User: The target is the tail terminator from Planctomycetota.

Target sequence: MSTVIEITDAVVGALNGHAFSQPFTADRCYVPAFDLKDMKDLHVTVVPRGLEMTTASRSLLQDDVQIDVAVQKKLPADASGDKAAIDVLMGLVQEIADFVRATGRFGDMVWVKTENKPIYSPEHLEQLRQFTAVLTLTLRAMR

Starting nanobody, numbered sequentially along its chain: QVQLQESGGGLVQAGGSLRLSCAASGNSLSDDVMGWYRQAPGKEREFVAAINDGGYTTYADSVKGRFTISRDNAKNTVYLQMNSLKPEDTAVYYCASIQDDYWGQGTQVTVSS

Here is the predicted structure of the unmutated complex.
């Protein structure tokens, strides 16, 4: 069975091996650290969130791993372009969600679902001039 | 309540082909992540293939290029086409709803050398 770290790194490797509409290098992180001074660059971070181990039917084991993929970028101080900038970043979030679903498996774990709720953080947008969206992946192994 | 029934197993010589079917009754499978697993005697159950709600497929490395999973939503059925079979493919094959934890009873596949 792959460890949570190995699965997280498999997600990082898959993202970095694919060409998206905007360039980025995804990185594994344990605690999202936001350096407000490093605000202009697109950041994509992959965070291990959880492991659930349960007994499935016929005494089989089910392991769920939850992984967050966070997409973050500061917006310019001039808000006149915000709608267009947010639309572009929302498009990238959708590209990542689509790519993860199409990949279908990371290590020995099968993709089950992706959740994106809330779609972005209104709080970060209003208080920090920052787009923040989080995709939560549920990956499953049955053995 | 969903019931899964596998069929199509049997004895085949190495290099041969079989097609397994998994028919569901009760609920539609169209929105489910469905898969095939196998278990040889004395070994742990292992992943073979899965197909998700968007039709994307994934395979274990040991079967990639030889096996094809597919789904016919009108018949509420999932298939596993197995080509170029090897003796190491000998196992009981189980159909599963990965999301909802439903399993079939299994069908035996035996590949003779």

Reply: All structures and outcomes here are computed predictions, with no experiment behind them.

User: What does D53P in the binder's CDR2 do?

Reply: It is predicted to weaken binding greatly relative to the starting design. Binder Asp53 forms a salt bridge with target Arg101. Proline removes that charge and constrains the backbone, either of which could explain why no reliable complex is predicted.

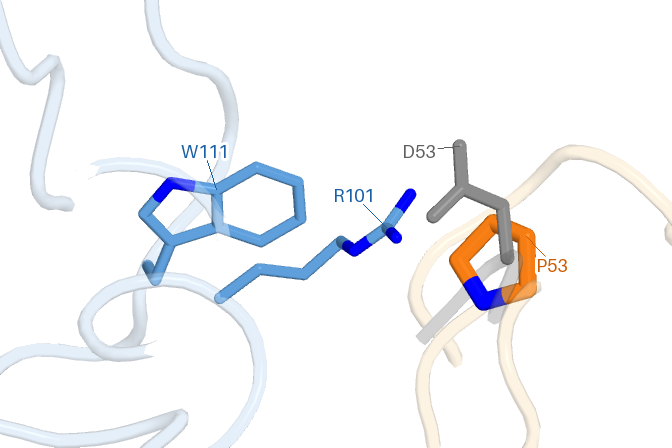
D53P beside target Arg101 and Trp111, with the old side chain gray, the new one orange and target residues blue. In every panel, a dashed line is a polar contact in that particular model; the discussion ignores those that don't recur across predictions.

User: What about N52Y, next door?

Reply: It ranks far lower than the starting design. Binder Asn52 hydrogen-bonds to the backbone of target Arg101 and rests against target Trp111. Tyrosine may be too bulky to keep that arrangement, and the nanobody's placement becomes uncertain.

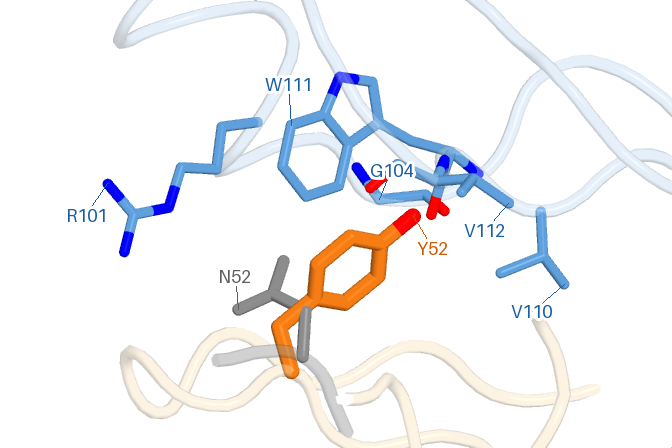
N52Y overlaid on the earlier design's pose, near target Arg101, Gly104 and Trp111.

User: How does G54N fare in the same loop?

Reply: Predicted affinity decreases sharply. Binder Gly54 only grazes target Arg101, and the variant has no dependable pose, so contacts explain little. The loop may need glycine's small size or backbone freedom.

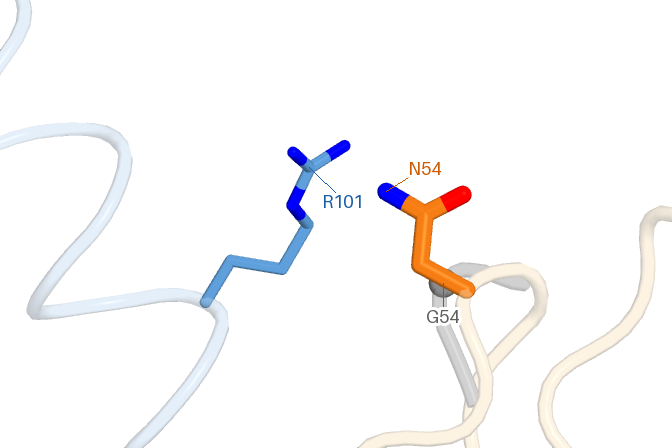
G54N beside target Arg101.

User: And V33T in CDR1?

Reply: This design comes out far behind the start in the prediction. Binder Val33 lightly touches target Val110, Trp111 and Val112. Threonine is similar in shape, but its hydroxyl may suit that nonpolar patch poorly. There is no trustworthy pose to confirm this.

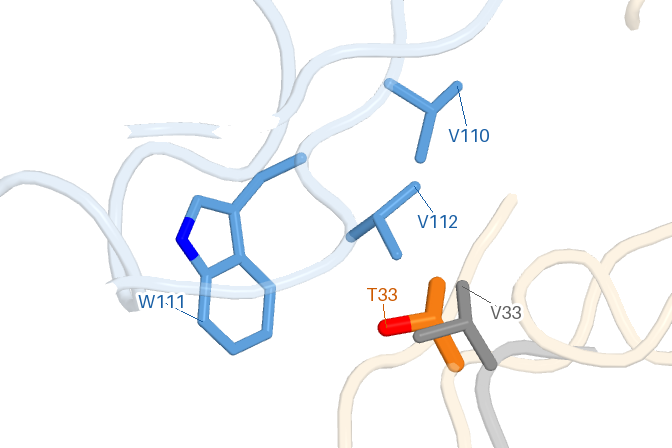
V33T with target Val110, Trp111 and Val112.

User: What happens with D53I?

Reply: It heavily underperforms the starting design in silico. Isoleucine cannot form a salt bridge with target Arg101, and no clear binding mode emerges. This suggests that proline's rigidity is not the only problem at this position.

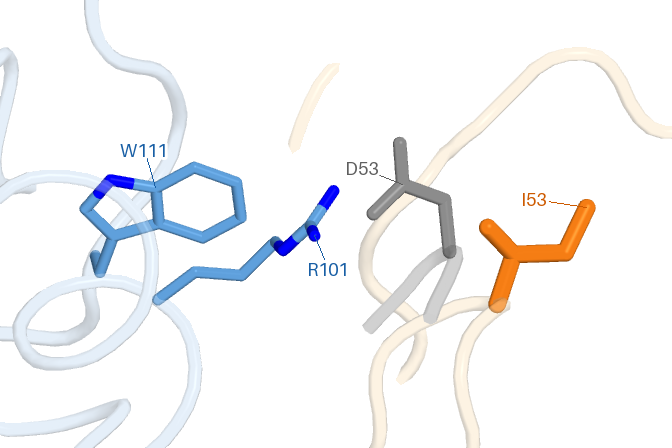
D53I near target Arg101 and Trp111.

User: And D53R?

Reply: It also ranks far lower. The mutation would put a positive charge beside target Arg101, though its placement is uncertain. All three replacements remove the negative charge of binder Asp53, making the lost salt bridge their likeliest shared weakness.

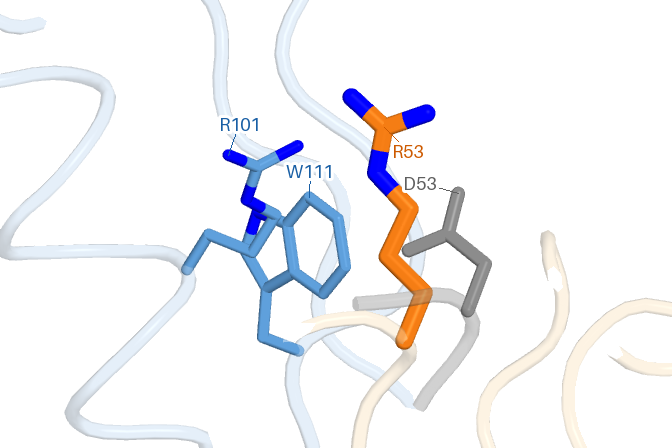
D53R alongside target Arg101 and Trp111.

User: What does I98T do in CDR3?

Reply: It is predicted to weaken binding severely, so the start remains the best design so far. Binder Ile98 nestles against target Val110, Arg140 and Met142, and its backbone hydrogen-bonds to that arginine. Smaller, more polar threonine probably fills this space less well, and it yields no convincing complex.

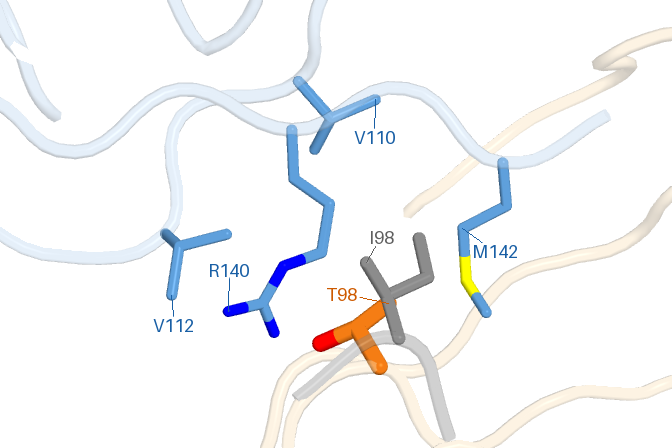
I98T overlaid on the earlier design's pose, among target Val110, Val112, Arg140 and Met142.

User: How about Q99K?

Reply: Predicted affinity increases, and Q99K is carried forward in the best design so far. Like glutamine, binder Lys99 touches target Val112 and makes a backbone hydrogen bond to target Arg140. Elsewhere, binder Trp103 gains contact with target Arg58. That contact or the added charge may help, but the unchanged local contacts do not explain the gain.

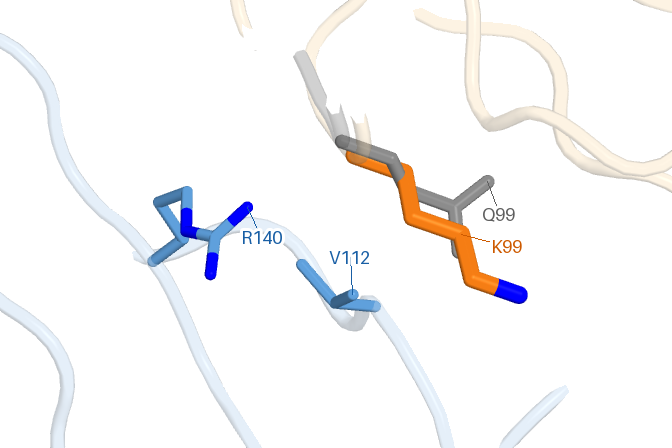
Q99K with target Val112 and Arg140.

User: What does adding T58S in CDR2 do?

Reply: The design ranks about level with the best design so far, and threonine stays. Binder Thr58 lies against target Gly104 and Arg105 and hydrogen-bonds to the latter. Serine keeps only the packing against Arg105, while binder Trp103 loses its contact with target Arg58. These losses appear to cost little.

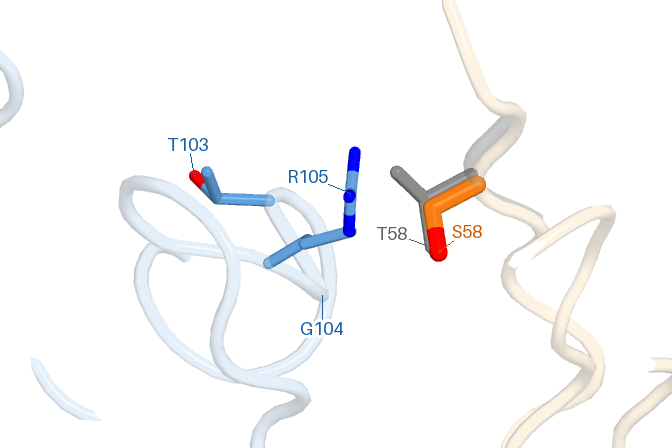
T58S beside target Thr103, Gly104 and Arg105.

User: And K99E?

Reply: It underperforms in silico, so lysine is kept. Binder Glu99 preserves both the contact with target Val112 and the backbone hydrogen bond to target Arg140. Since lysine ranks above both glutamine and glutamate with the same local contacts, a longer-range preference for positive charge is plausible.

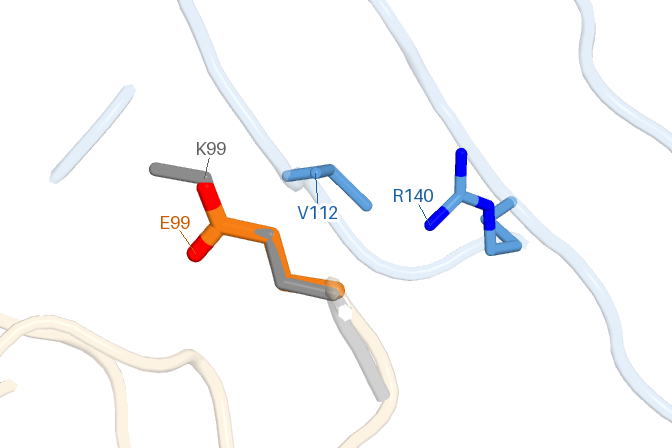
K99E near target Val112 and Arg140.

User: How does T58V compare?

Reply: It comes out far behind the best design so far in the prediction. Binder Val58 still sits against target Gly104 and Arg105, but lacks the hydrogen bond. Serine loses that bond too with little effect, so the bond alone cannot be the reason. A hydroxyl may simply suit this polar spot better than a methyl group.

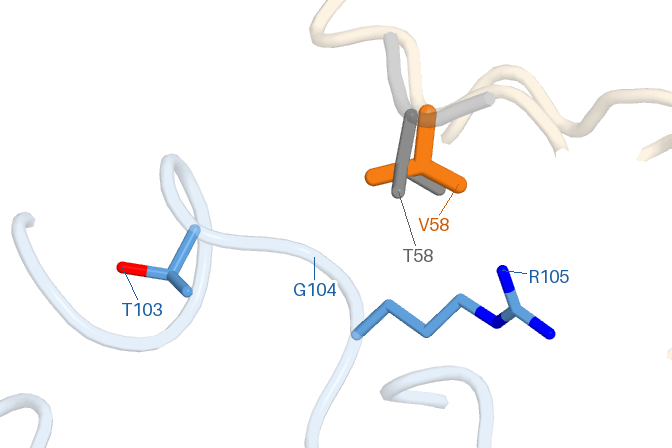
T58V with target Thr103, Gly104 and Arg105.

User: What about D101R in the binder's CDR3?

Reply: It is predicted to strengthen binding, and joins Q99K in the best design so far. Binder Asp101 touches target Ala56, Ser57 and Met142, with hydrogen bonds to Ser57. Binder Arg101 trades these for a salt bridge with target Asp64, backbone and side-chain hydrogen bonds to target Gln62, and packing against Gln62 and Arg140.

The longer side chain's new partners seem to outweigh the nearby like charge of target Arg140. In the framework, binder Trp103 gains contact with target Arg143, while binder Arg45 loses contact with target Leu60.

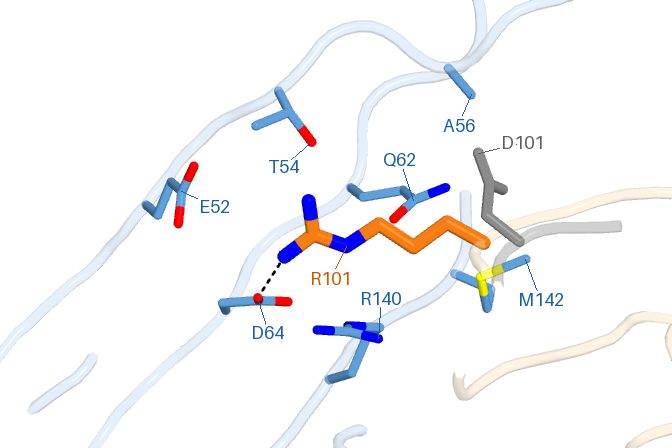
D101R among target Ala56, Gln62, Asp64, Arg140 and Met142.

User: What does N52Y do on this background?

Reply: Predicted affinity again decreases steeply. Replacing binder Asn52 removes the amide that bonds to the backbone of target Arg101, and no reliable pose results. The CDR3 mutations apparently cannot compensate.

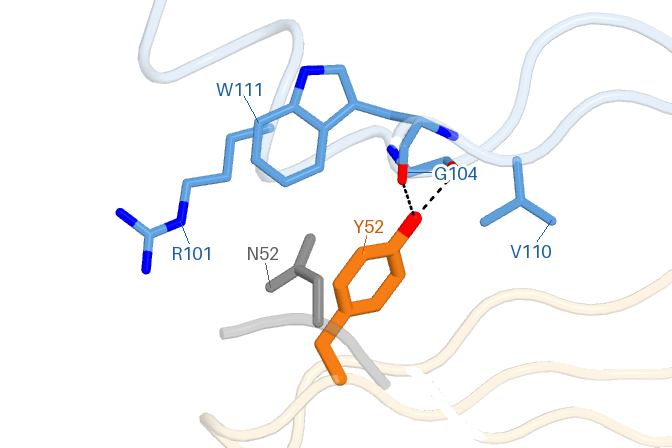
N52Y near target Arg101, Gly104, Val110 and Trp111.

User: And N52I?

Reply: It ranks lower than the best design so far, though less drastically than tyrosine. Binder Ile52 contacts target Gly104 and Trp111 but loses the hydrogen bond to the backbone of target Arg101. Binder Thr58 gains contact with target Gly104, and binder Lys99 loses target Val112. Isoleucine probably fits better than tyrosine, without making up for asparagine's bond.

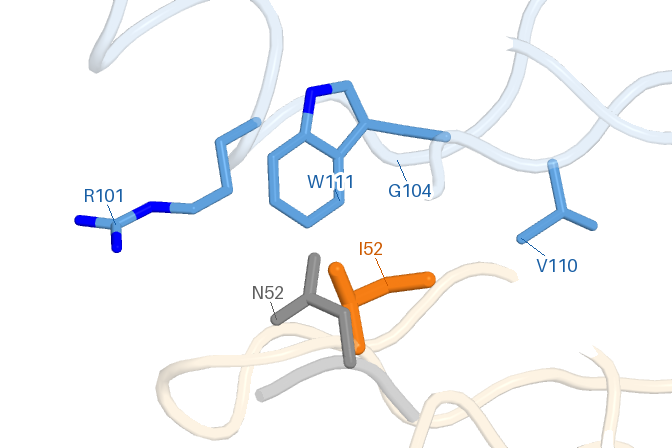
N52I beside target Arg101, Gly104, Val110 and Trp111.

User: How does R101K in the binder fare?

Reply: Predicted affinity is essentially unchanged, and arginine stays. Binder Lys101 still lies against the like-charged target Arg140, but lacks the interactions with target Gln62 and Asp64. Meanwhile, binder Tyr56 gains contact with target Arg101. Arginine's particular bonds therefore look dispensable, and a long, positive side chain may be what counts.

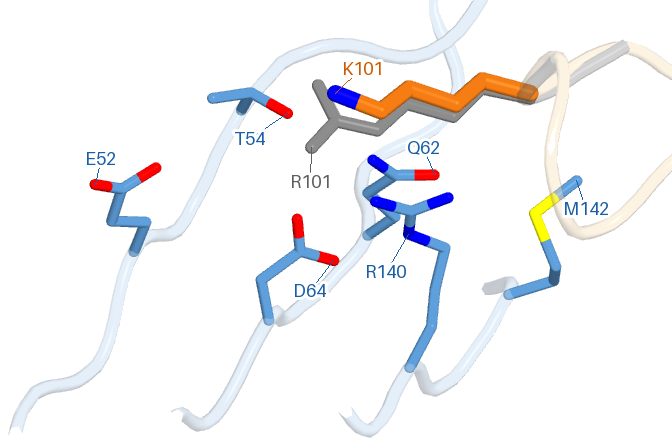
Binder R101K with target Gln62, Asp64 and Arg140.

User: Which design is best overall?

Reply: The Q99K/D101R design, which far outperforms the start in silico and has a confidently predicted interface.

Its sequence: QVQLQESGGGLVQAGGSLRLSCAASGNSLSDDVMGWYRQAPGKEREFVAAINDGGYTTYADSVKGRFTISRDNAKNTVYLQMNSLKPEDTAVYYCASIKDRYWGQGTQVTVSS

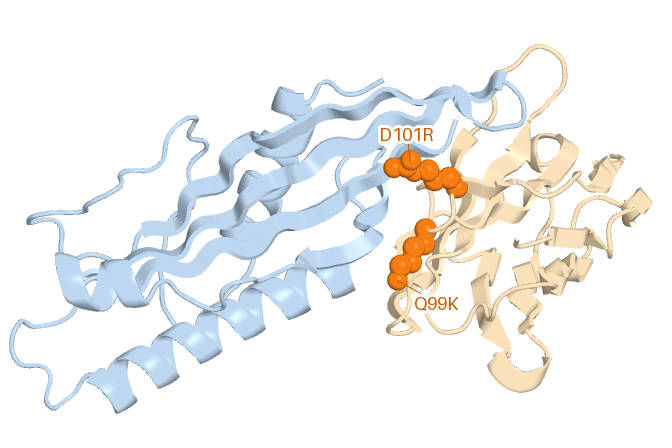
The whole final complex, with the target pale blue, the binder pale orange and the Q99K/D101R side chains as orange spheres.

User: What does this target want from a binder?

Reply: The predictions favor nonpolar side chains over target Val110, Trp111, Val112 and Met142. Binder Val33 and Ile98 supply these, supported by Tyr37, Phe47, Ala50 and Trp103, which are untested by mutation.

In CDR2, they favor Asn52 and Asp53 to engage the backbone and charge of target Arg101, glycine at 54, and a small hydroxyl-bearing residue at 58 beside target Arg105. In CDR3, they favor lysine at 99 and arginine or lysine at 101.

The binder choices they disfavor are threonine at 33 or 98, tyrosine or isoleucine at 52, loss of the acid at 53, asparagine at 54, valine at 58, and negative charge at 99 or 101.